# Sequence changes in a nanobody against a Paenibacillus nucleotidyltransferase domain-containing protein

Target sequence: MKMIIFKVSGVLMKKEVSPDVLRSAKLFSEELLKRYLSIEQVLLFGSQVNGTAKPNSDIDILVIVHDYDEREAINREGFQIKYEIDQRIHFNAVTYEFNEPFIDRIRPGAVEIYSK

Starting nanobody: QVQLQESGGGLVQAGGSLRLSCAASGSLSSDDSMGWYRQAPGKQRELVAVISGKKTKYADSVKGRFTISRDNAKNTVYLQMDSLRPEDTAVYYCNAEQYSDDLYFYWGQGTQVTVSS

The site on the target is largely helical, with aromatic Tyr68, Phe98 and Phe102 among polar Arg71, Glu72, Asn99 and Arg105. Strands contribute Asp60, His90, Asn92 and Val94, and loops add Phe45 and Asp58. Numbering runs sequentially along each chain and follows no antibody scheme.

All structures and outcomes here are computed rather than measured, with each change judged by how a model rates the predicted interface. The baseline is the best design so far.

## Step 1: D102R

D102R, in CDR3, is computed to be favorable. The binder's Asp102 sits near the similarly charged target Asp60, whereas arginine forms salt bridges with target Asp58 and Asp60 and lies against Phe45 and His90. Turning repulsion into attraction probably explains the gain, and the change enters the baseline.

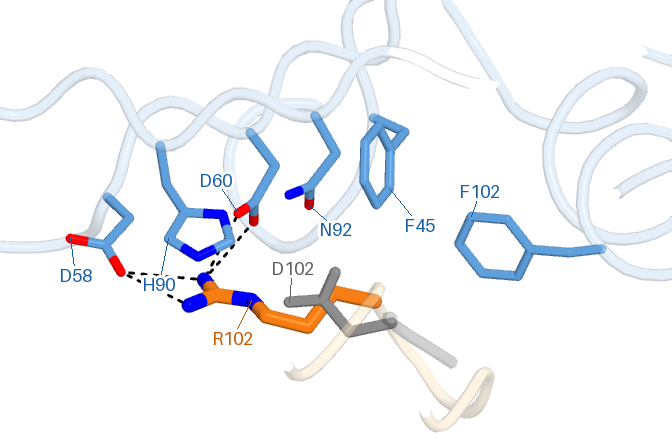
D102R, with the old side chain in gray, the new one in orange, and target residues including Phe45, Asp58, Asp60 and His90 in blue. Only one of the repeated predictions is pictured each time, with dashes for its possible hydrogen bonds; the text follows the consensus of the predictions, so the two can differ.

## Step 2: S100D

S100D leaves predicted binding about level. This CDR3 residue makes a backbone hydrogen bond to target Arg105 with either side chain. Serine stays.

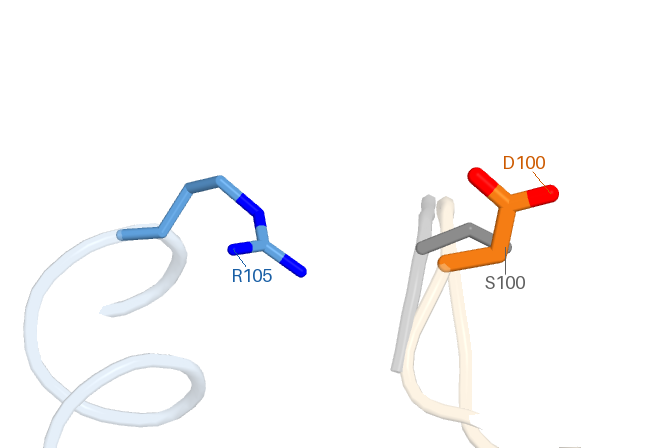
S100D beside target Arg105.

## Step 3: D101E

The calculation is indifferent to D101E, also in CDR3. Aspartate grazes target Phe45 and Ile106, and the longer glutamate adds only a faint contact with target Phe102. The baseline stands.

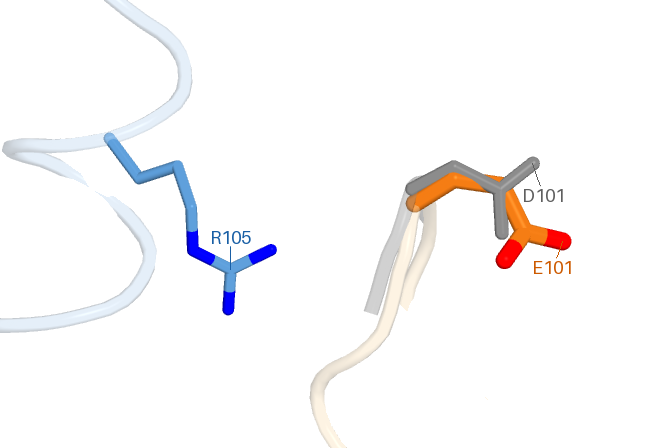
D101E with target Arg105.

## Step 4: L103I

With L103I in CDR3, computed binding goes up sharply. Both isomers rest against target Asn92 and Phe102. Elsewhere, binder Glu97 is no longer close to the like charge of target Glu72, and binder Gln44 loses contact with target Arg76. These shifts do not clearly explain so large a gain, though isoleucine's branching near the backbone may steady the loop. Ile103 is carried forward.

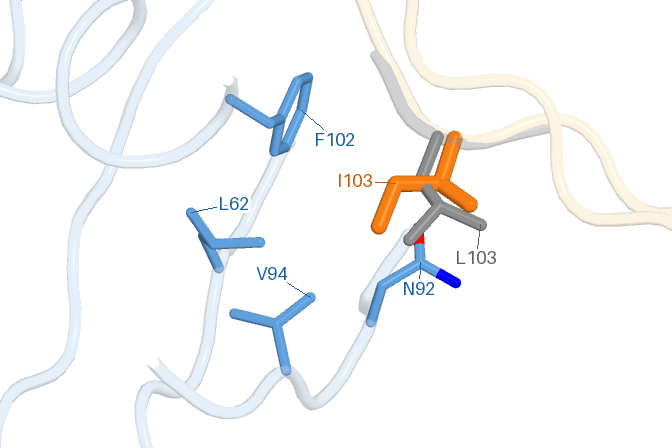
L103I among target Leu62, Asn92, Val94 and Phe102.

## Step 5: V50I

V50I, in CDR2, is inferior by the score. Valine meets both target Tyr68 and Phe98, while isoleucine keeps only Phe98, suggesting that the extra carbon fits poorly against this pair of rings. Valine is retained.

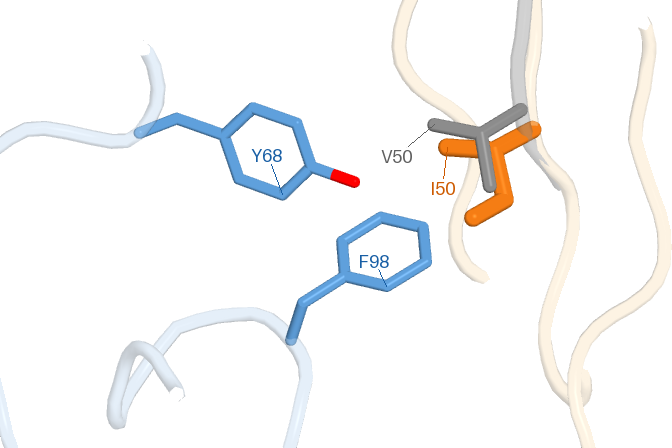
V50I with target Tyr68 and Phe98.

## Step 6: S33P

S33P, in CDR1, is computed to be neutral. Serine has no stable partner, and proline only brushes target Phe98 and Asn99. Other shifts may cancel out: binder Glu97 gains a hydrogen bond to target Asn99, for example, while binder Tyr99 loses its backbone bond to target Arg105. The change is dropped.

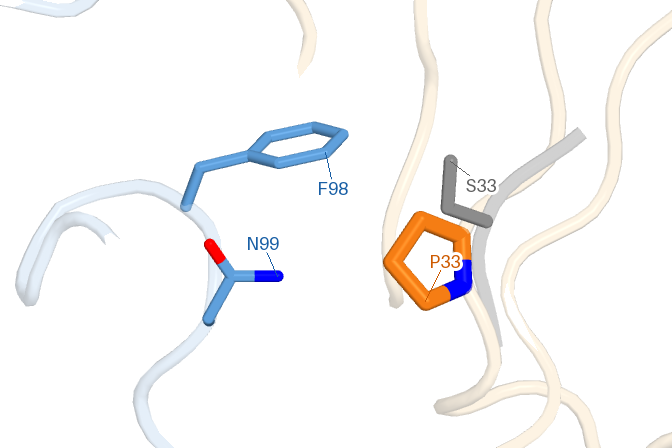
S33P near target Phe98 and Asn99.

## Step 7: R102F

Predicted binding is weaker with R102F. The new ring lies against target Phe45 and Asp60 but gives up the His90 contact and the salt bridges to Asp58 and Asp60. An aromatic group seems a poor replacement for a cation at this acidic patch, and arginine stays.

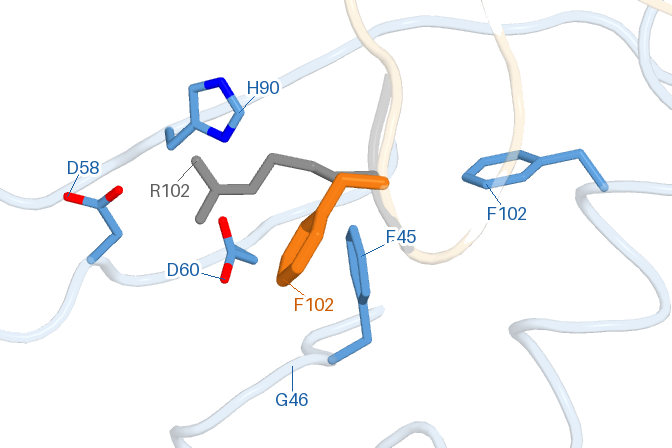
R102F with target Phe45, Asp58, Asp60 and His90.

## Step 8: K57T, E97D, Y99Q and D101F

Together, K57T in CDR2 and E97D, Y99Q and D101F in CDR3 are strongly disfavored by the calculation. In the baseline, binder Lys57 rests on target Tyr68 and Phe98, binder Glu97 pairs with target Arg71, binder Tyr99 bonds to target Asn99, and binder Asp101 is peripheral. The variant cannot be placed reliably on the target, so its contacts are unknown. Shortening residues 57 and 97 could break useful interactions, but no single change can be blamed. The set is discarded.

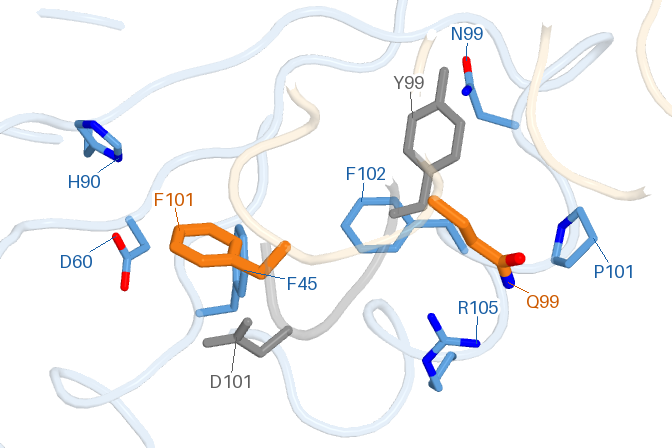
Y99Q and D101F with target residues including Phe45, Asn99, Phe102 and Arg105.

## Step 9: Y99Q

Y99Q alone ties with the baseline by the score. Like tyrosine, glutamine hydrogen-bonds to target Asn99, contacts Phe102 and makes a backbone bond to Arg105. The ring appears dispensable, and this change by itself does not account for step 8. It is not adopted here.

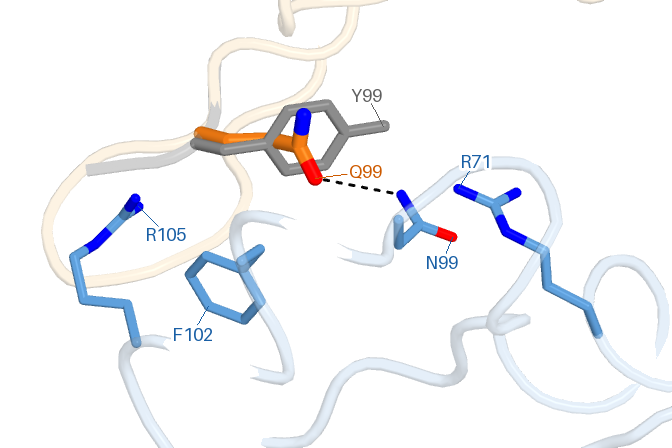
Y99Q with target Arg71, Asn99, Phe102 and Arg105.

## Step 10: T56F, S100V, R102M and F105N

Computed binding holds steady with T56F in CDR2 plus S100V, R102M and F105N in CDR3. Binder residues 56 and 105 remain marginal, and Val100 keeps the backbone bond to target Arg105. Methionine loses the salt bridges but lies against target Phe45 and Asp60, while framework Gln44 and Leu47 gain contacts with target Arg76 and Glu72, respectively. Flexible packing or the accompanying changes may offset the lost charge. None is kept.

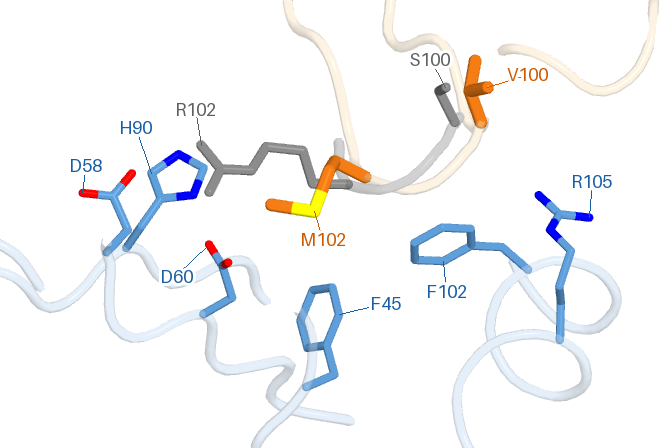
R102M and S100V with target residues including Phe45, Asp58, Asp60 and Arg105.

## Step 11: S52G, Y99Q, S100G and F105N

The combination of S52G, Y99Q, S100G and F105N is superior by the score. In CDR2, Gly52 has less contact with target Phe98 than serine does. In CDR3, Gln99 and Gly100 preserve the hydrogen bonds to target Asn99 and Arg105, and Asn105 skims target Asn92.

The new contacts arise elsewhere: binder Glu97 bonds to target Asn99, and binder Ile103 reaches target Val94. The glycines may let the loops settle differently, but their effect is not isolated. All four changes join the baseline.

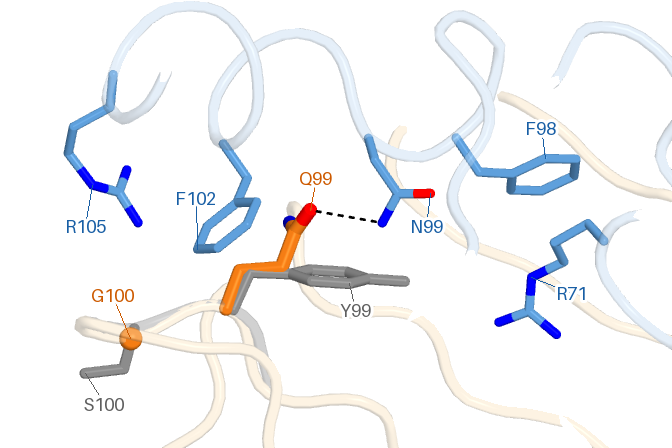
Y99Q and S100G with target Arg71, Phe98, Asn99, Phe102 and Arg105.

## Step 12: S33D

S33D makes little difference to predicted binding. Serine grazes target Phe98, whereas aspartate hydrogen-bonds to target Asn99. However, binder Glu97 loses its own bond to that residue and binder Ile103 leaves target Val94, which looks like an even trade. Serine remains.

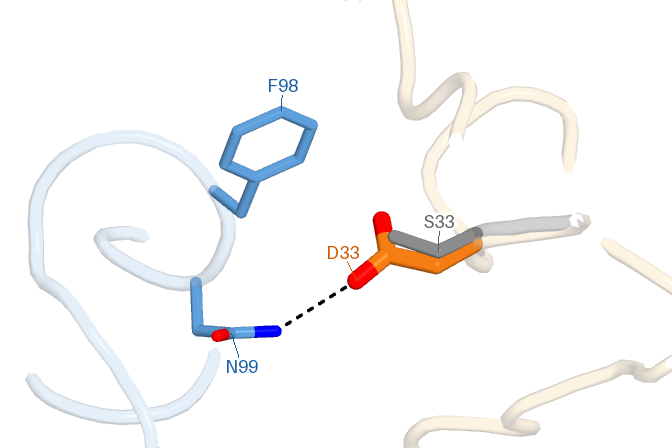
S33D beside target Phe98 and Asn99.

## Step 13: D31Y, I51V, T56Q and Q99R

D31Y, I51V, T56Q and Q99R are jointly computed to be neutral. Tyr31 in CDR1 turns a glancing contact into hydrogen bonds with the backbone of target Phe98 and Asn99, while the CDR2 changes make little or no contact. Binder Arg99 bonds to the target Phe98 backbone in place of Asn99 and Arg105, and the contacts gained in step 11 disappear. Gains and losses seem to balance, and the baseline stands.

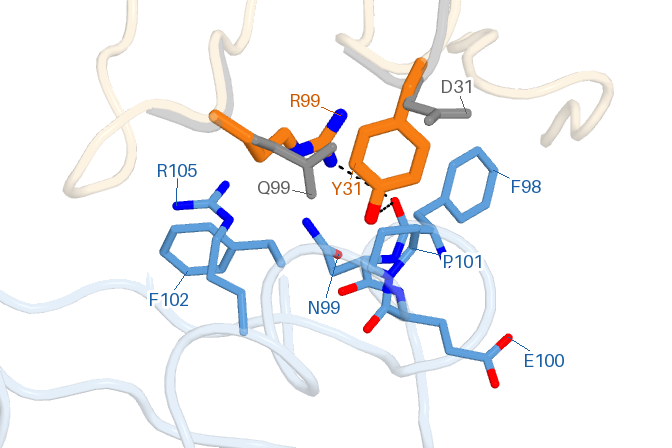
Q99R and D31Y with target residues including Phe98, Asn99, Pro101 and Phe102.

## Step 14: G100Q

G100Q is level with the baseline by the score. The backbone bond to target Arg105 survives another side chain, although binder Ile103 loses touch with target Val94. Neither glycine nor that Val94 contact seems essential by itself. Gly100 stays.

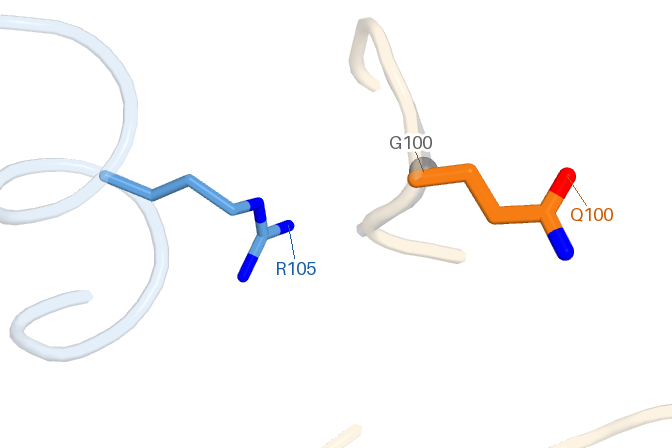
G100Q beside target Arg105.

## Step 15: S33R, G52A, Q99S and I103V

Computed binding goes down with S33R, G52A, Q99S and I103V. Binder Arg33 bonds to target Tyr68 but brings its positive charge up against target Arg71, and binder Ala52 restores packing with target Phe98. In CDR3, Ser99 loses the bonds to target Asn99 and Arg105, and the smaller Val103 misses target Val94. Repulsion and shorter reach are both plausible causes. The set is dropped.

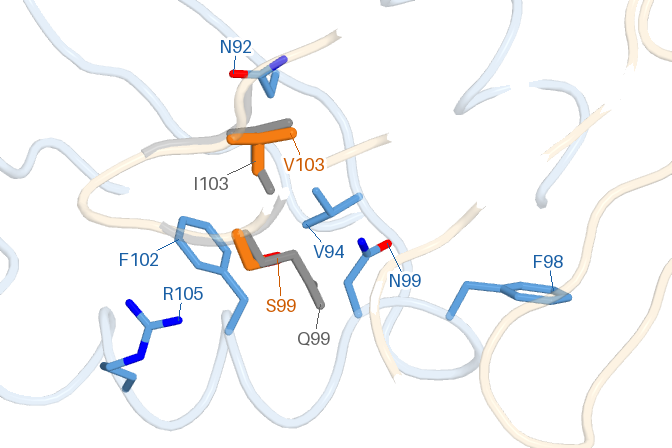
I103V and Q99S with target residues including Asn92, Val94, Asn99 and Phe102.

## Step 16: T56N, Q99N, D101N and N105D

T56N, Q99N, D101N and N105D are computed to be unfavorable as a group. Binder residues 56, 101 and 105 touch the target only lightly before and after. Asparagine at binder position 99, a carbon shorter than glutamine, keeps target Phe102 but loses the bonds to target Asn99 and Arg105. The contacts gained in step 11 also vanish. Insufficient reach at 99 is again a suspect, though not tested alone, and the changes are not kept.

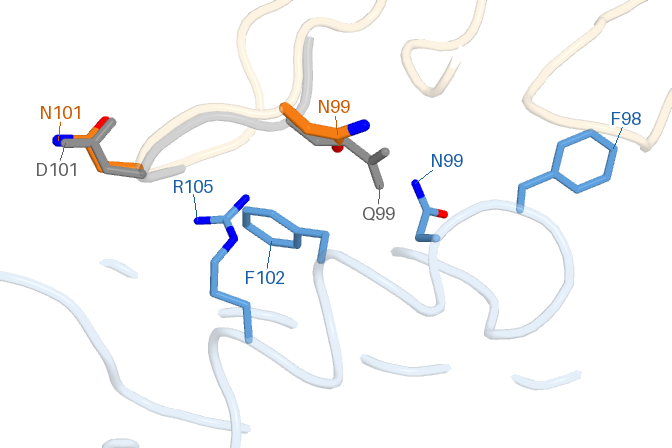
Q99N and D101N with target Phe98, Asn99, Phe102 and Arg105.

## The resulting design

The best design is the baseline from step 11, carrying S52G, Y99Q, S100G, D102R, L103I and F105N. Its predicted binding is far stronger than that of the starting nanobody, and its interface is modelled with confidence.

Final sequence: QVQLQESGGGLVQAGGSLRLSCAASGSLSSDDSMGWYRQAPGKQRELVAVIGGKKTKYADSVKGRFTISRDNAKNTVYLQMDSLRPEDTAVYYCNAEQQGDRIYNYWGQGTQVTVSS

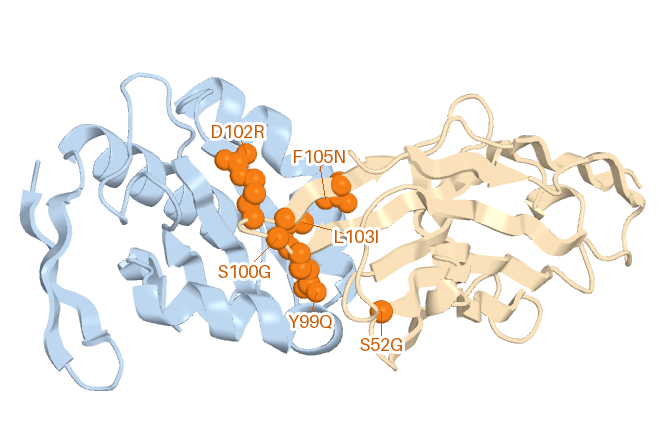
The whole final complex, with the target in pale blue, the binder in pale orange, and side chains that differ from the start as orange spheres.

## What this target wants from a binder

The clearest preferences lie in CDR3. The predictions favor arginine at binder position 102, facing target Asp58 and Asp60, and isoleucine over leucine at 103, against target Asn92, Val94 and Phe102. At 99 they appear to favor a side chain long enough to hydrogen-bond to the target, such as glutamine or tyrosine. Position 100 bonds through the backbone and tolerates varied residues.

The rest of the modelled interface pairs binder Glu97 with target Arg71 and binder Tyr37 with target Glu72. Binder Leu47, Val50, Lys55 and Lys57 cover the rings of target Tyr68 and Phe98. Of these supporting positions, only 50 is tested alone.

The predictions argue against aspartate or phenylalanine at binder position 102 and isoleucine at 50. With less certainty, because the changes come in groups, they also discourage short side chains at 99, a positive charge at 33 beside target Arg71, and altering Lys57, Glu97 and Asp101 together.